The target was a VOC domain-containing protein from Halobacteria, possibly a single domain of a longer chain. The site comprised several strands, their adjoining loops and a short helical stretch.

Target sequence: MEIRQVFVMTSDLERSRAFYAALGFDITEEGSRSVEFDTGAARLKIEEDFDEETLAAFGLEPPGAERGDGAVIVLGVDDIDSVADRAEDAVAAHGGEMLTGPRDVDWGRRLCLVRDPDGYVLELSAPIEG

Starting 81-residue minibinder: DDDVYVKITYNGNEVYLDKDGNIIKMRFPPREDYSEPSLSDIMELYFIAKVFKKAPYKSEEEKKRQMRKMFGDDIKVEYLQ

This is the structural model for those sequences.
């Protein structure tokens, strides 16, 4: 089994697109209700919220108040300090929250955690050299 | 199946409806770096079909205009009968 795509729903597509672009994601496809980014082996797609009828037809519920609770999307990056700076700028410009600034953790990585404007949590991380 | 009334294209993907607005089929033509549809692609076409079905009927041209107003240049509506 392999992850082919993760998609998340947003209340404001333009804001979400701008946040992820500012963070450094490469847009691979863009439409009036969605934007898709290439993250290597998988795709990340952001969809504007679907109405309750559409969601129910697929057995889904509308997003809760805390959309990102219970999940973290983990991304490997080349330059964690540069990406963390971009994450701070993206939060300041478009919303969201830096949950943990860049720091070394006991399992050999340097990482930060950022919450996007809709509440979805990203870990941006790189291995510690040495 | 045999009674396609309208074809709606959105973002390169296609949904085919009968005169009652029921979905007959969906198609996801291959594109660069695109091997097969995801759930989100299917949900997009389903949503668009439901909006088309619910849009006030006036004339085919007006309904086409309303869909384009709501979804912009990404949408194309083609009546086949």

All structures and changes in binding were computed by a model that scored predicted interfaces; none was measured. Each mutant was built from and compared with the incumbent, the best design up to that point. Target residues are labelled as such, and all others belong to the binder.

E36D/E78R was expected to leave affinity essentially unchanged. The shorter loop residue D36 kept the salt bridge to target R4 but lost the packing against it. Strand position 78 made no persistent contact with either charge. The starting design remained the incumbent.

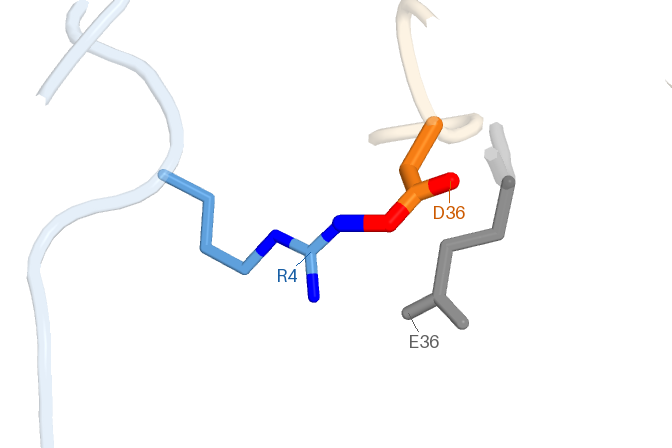
E36D beside target R4, with the old side chain in gray, the new one in orange and target residues in blue. The close-ups each come from a single predicted structure, whose polar contacts are dashed; the text counts only contacts that most of the models share.

E36P/M43Y was far inferior by the score and was discarded. The model could not place this mutant reliably, so its contacts were unknown. M43, in helix 1, had rested against target F50, F58 and L60. A rigid tyrosine may have crowded this hydrophobic patch, or proline may have distorted the loop facing target R4.

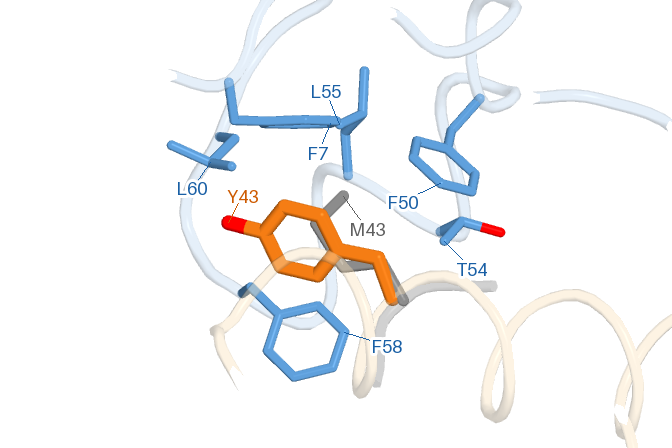
M43Y among target F7, F50, T54, L55, F58 and L60.

R31Y/E36T scored about level with the incumbent and was not retained. Y31 gave up the salt bridge to target E29, and T36 lost the one to target R4, which it now only grazed. Neither loop ion pair appeared essential, perhaps because water competes well for such charges.

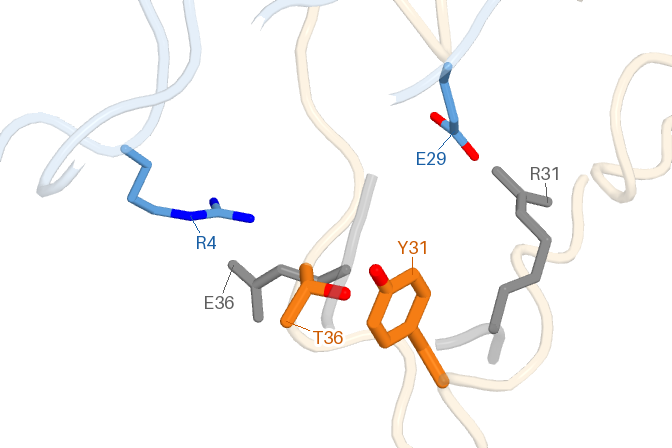
E36T and R31Y with target R4 and E29.

N11H/M43I likewise left predicted affinity about the same and was set aside. Loop residue N11 had only skimmed the target, whereas H11 lay against target E29 and E30 and hydrogen-bonded to the latter's backbone. I43 kept target F50 and F58 but no longer reached target L60. A gain at one position may have offset a loss at the other.

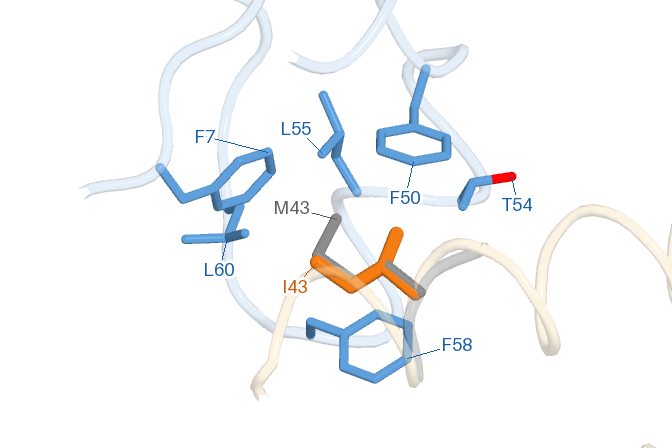
M43I among target F7, F50, T54, L55, F58 and L60.

S38T/M70K was expected to enhance affinity and became the incumbent. Just ahead of helix 1, T38 preserved the serine's hydrogen bond to target Q5 and added packing against it, plausibly through its extra methyl group. Position 70 in helix 2 had no lasting contact before or after. The contacts pointed to T38, although neither change was tested alone.

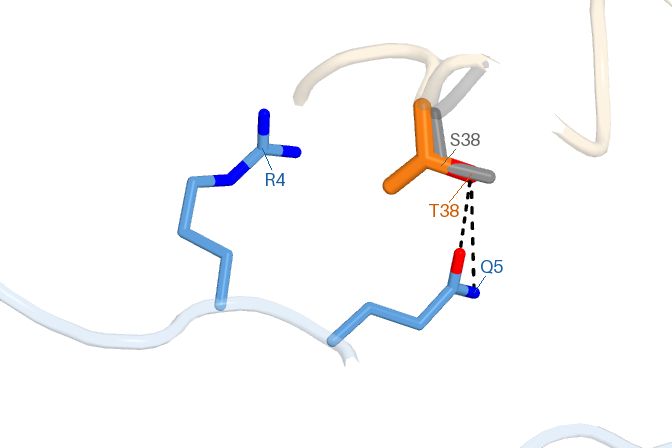
S38T near target R4 and Q5.

K50R/D74N made no clear difference to the score and was dropped. In helix 1, R50 kept the lysine's salt bridge to target E53, added one to target D51 and hydrogen-bonded to target T54. Loop residue N74 turned a glancing contact into packing with target G31 and a hydrogen bond to the backbone of target S32. These added contacts did not explain the flat result.

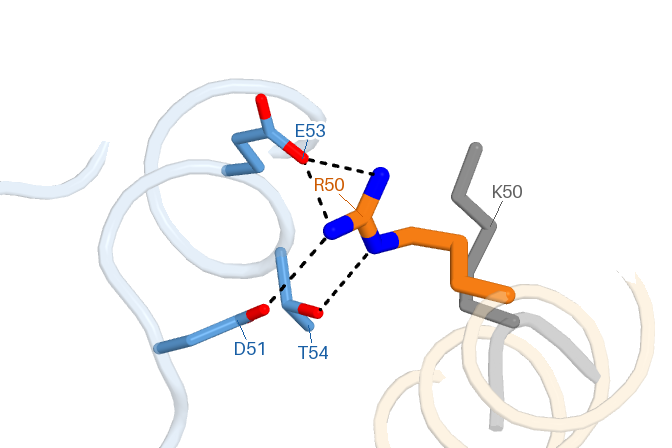
K50R with target D51, E53 and T54.

T38V/E44N was expected to reduce affinity and was rejected. Valine matched threonine's shape and still lay against target Q5, but had no hydroxyl to bond with it. In helix 1, N44 traded a salt bridge to target K45 and a hydrogen bond to target S34 for hydrogen bonds to target R33 and E47. It also removed a like-charge pairing with target E47, but that relief apparently did not repay the loss of the hydroxyl, the charge or both.

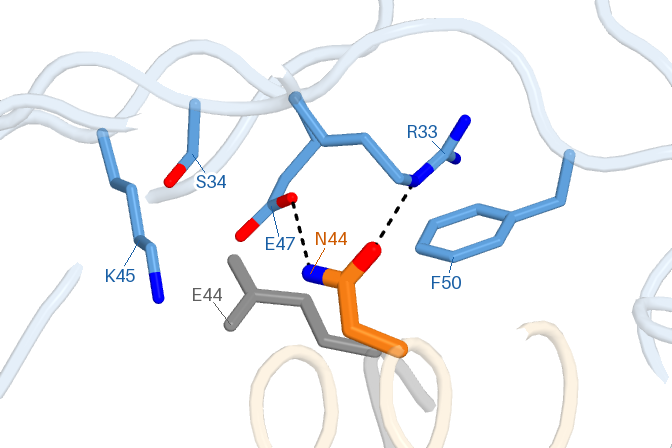
E44N among target R33, S34, K45, E47 and F50.

K50E/F71M was comparable to the incumbent by the score and did not replace it. E50 lost the salt bridge to target E53 and brought a negative charge near target D51, which gained a possibly compensating salt bridge with K54. In helix 2, M71 kept the backbone hydrogen bond to target S32 and leaned against target R33. Position 50 did not seem to need a positive charge.

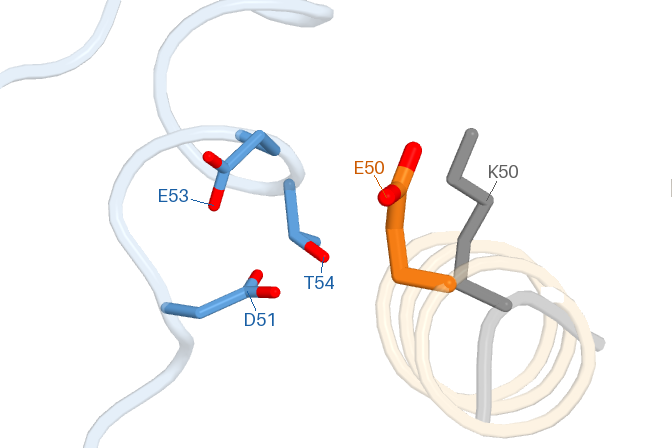
K50E with target D51, E53 and T54.

For E36D/K50R, predicted affinity again held steady, and the incumbent stood. This time D36 lost the salt bridge to target R4 and kept only a backbone hydrogen bond. R50 once more engaged target D51, E53 and T54, and once more that polar network brought no evident net benefit.

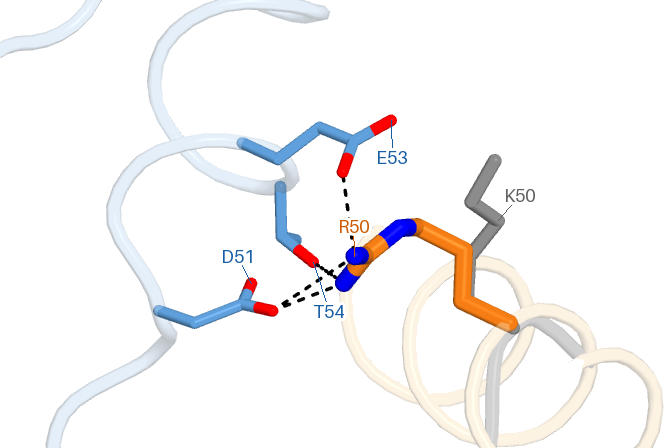
K50R beside target D51, E53 and T54.

Y10L/D41A proved inferior by the score and was discarded. Y10, on the first strand, had hydrogen-bonded to the backbone of target S32 and R33, which a leucine side chain could not do. In helix 1, A41 lost the salt bridge to target K45 and hardly reached it. Either change could have been responsible.

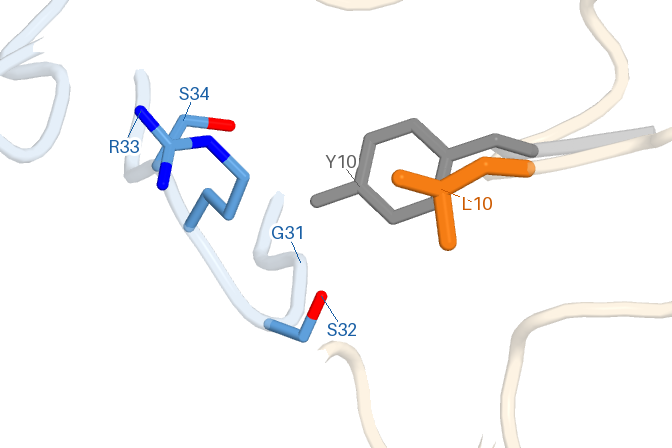
Y10L near target G31, S32, R33 and S34.

Y10L/K50V was expected to have little effect on affinity and was not kept. L10 again lacked the tyrosine's hydrogen bonds. V50 stayed against target E53 without the salt bridge, while F47 gained contact with target T54 and K54 paired with target D51. Either D41A had caused the preceding decline, or K50V offset a cost of Y10L here.

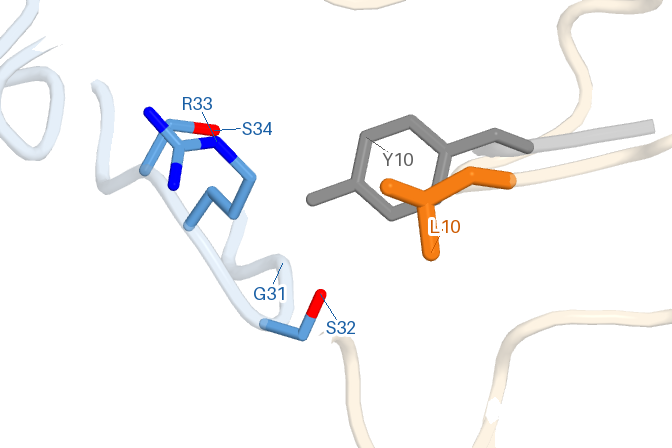
Y10L alongside target G31, S32, R33 and S34.

E36A/D74L scored much like the incumbent, which was retained. A36 lost the salt bridge to target R4 but preserved the backbone hydrogen bond, and L74 settled against target G31, where aspartate had made only slight contact. Position 36 had now tolerated aspartate, threonine and alanine, suggesting that its side chain contributed little.

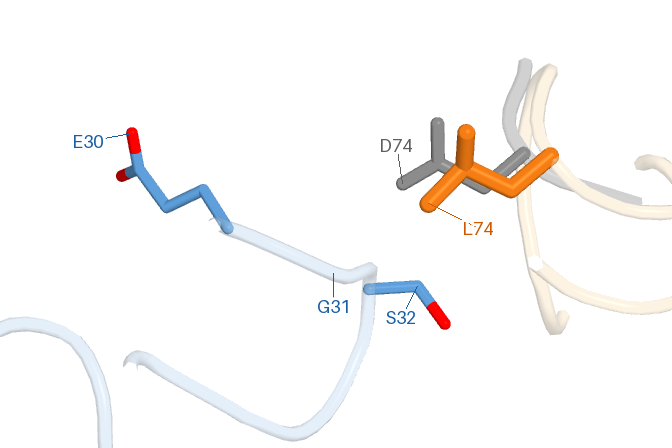
D74L near target E30, G31 and S32.

With Y46N/F47A, affinity was expected to fall, and the mutant was rejected. In helix 1, Y46 had covered target T54, A57 and F58, while F47 had lain against target R33, F50 and D51. N46 scarcely reached the target helix, and A47 kept only target F50. Losing the broad surface buried by these rings probably outweighed new contacts from M43 and K50, although the share of each ring was unresolved.

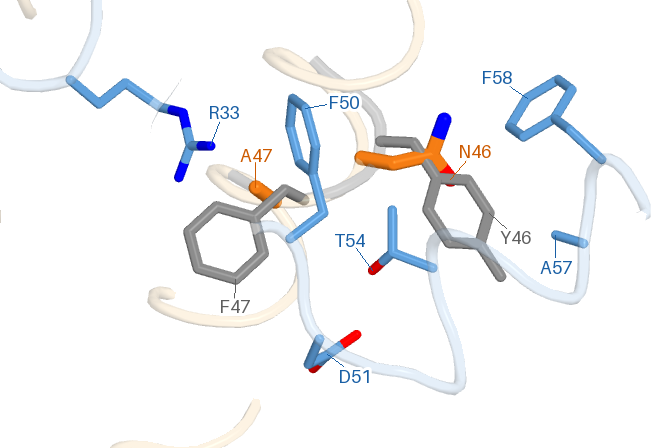
F47A and Y46N with target R33, F50, D51, T54, A57 and F58.

D2K/D33Y was neutral by the score and was not adopted. Position 2 had no persistent contact with either charge. In the loop preceding helix 1, Y33 lost the hydrogen bond from its backbone to target R43 and formed nothing stable in exchange, so that bond appeared dispensable.

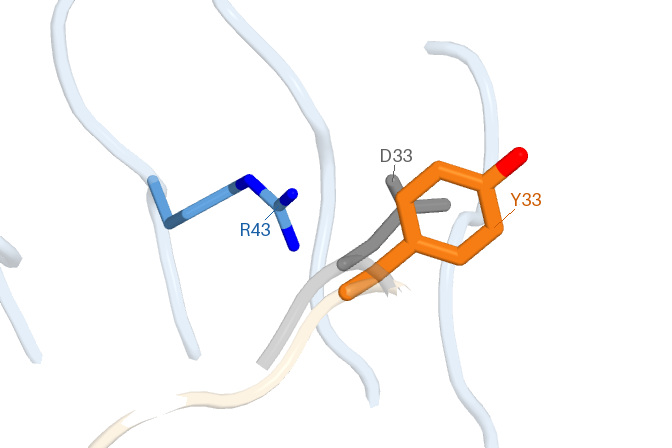
D33Y near target R43.

N11R/D33F was superior by the score and took over as incumbent. R11 replaced the asparagine's marginal contacts with packing against target G31 and a salt bridge to target E29, which R31 relinquished. F33, like Y33, had no stable contact. The long cationic side chain, well suited to this acidic strand, was therefore the likelier contributor, though it was not isolated.

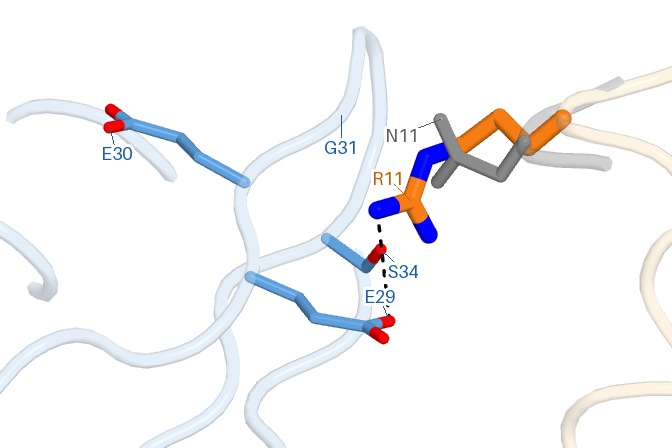
N11R with target E29, E30, G31 and S34.

D41H/K50V was expected to enhance affinity and was carried forward. H41 gave up the salt bridge to target K45, so loss of that bridge alone was an unlikely explanation for the decline with Y10L/D41A. V50 sat against target E53, which the incumbent's lysine had only brushed. Elsewhere, Y10 met target R33, F33 met target R43 and Y34 hydrogen-bonded to target Q5, while E36 lost its salt bridge to target R4. The gain may have reflected this wider resettling and could not be assigned to either change.

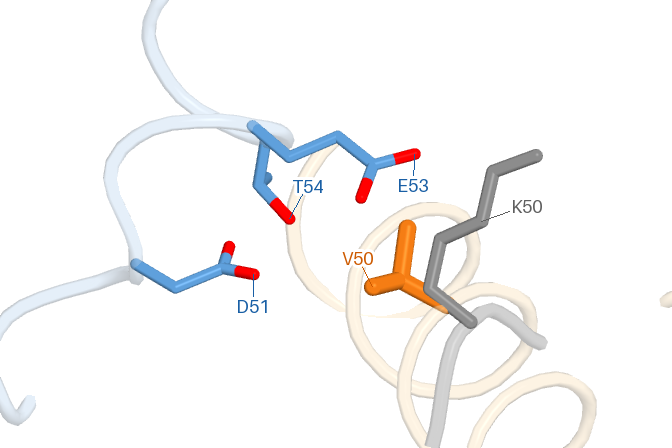
K50V with target D51, E53 and T54.

The best design overall carried N11R/D33F/S38T/D41H/K50V/M70K. It was far superior to the start by the score, and its interface was predicted with confidence.

Final sequence: DDDVYVKITYRGNEVYLDKDGNIIKMRFPPREFYSEPTLSHIMELYFIAVVFKKAPYKSEEEKKRQMRKKFGDDIKVEYLQ

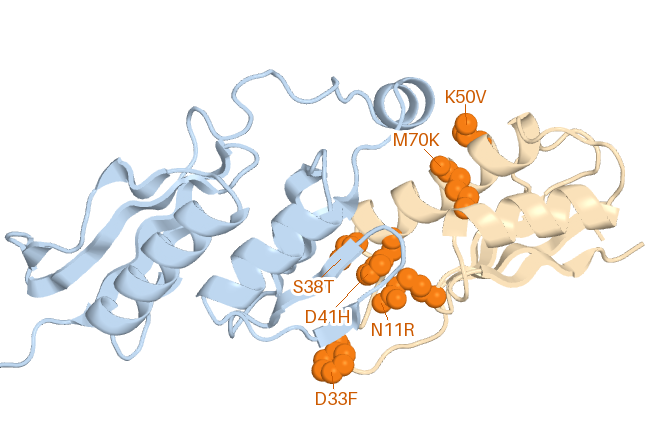
The final complex, with the target in pale blue, the binder in pale orange and side chains that differ from the start as orange spheres.

For this target, the predictions favored a hydrophobic face on helix 1. L39, I42 and M43 covered the patch formed by target F7, F50, F58 and L60, with a flexible aliphatic chain at 43 and aromatic rings at 46 and 47 extending the contact. Beside this face, they favored a small hydroxyl-bearing side chain at 38, preferably threonine, for target Q5, and an acidic residue at 44 for target K45, which S40 also hydrogen-bonded. Arginine at 11 suited target E29, and the best design paired histidine at 41 with valine at 50. Salt bridges from 31, 36, 41 and 50 appeared optional, and added polar contacts did not guarantee a better score.

The combinations to avoid were proline at 36 with tyrosine at 43, small residues at both 46 and 47, removal of the hydroxyl at 38 together with the charge at 44, and leucine at 10 with alanine at 41. Because every change was made in a pair, these single-position preferences remained inferences.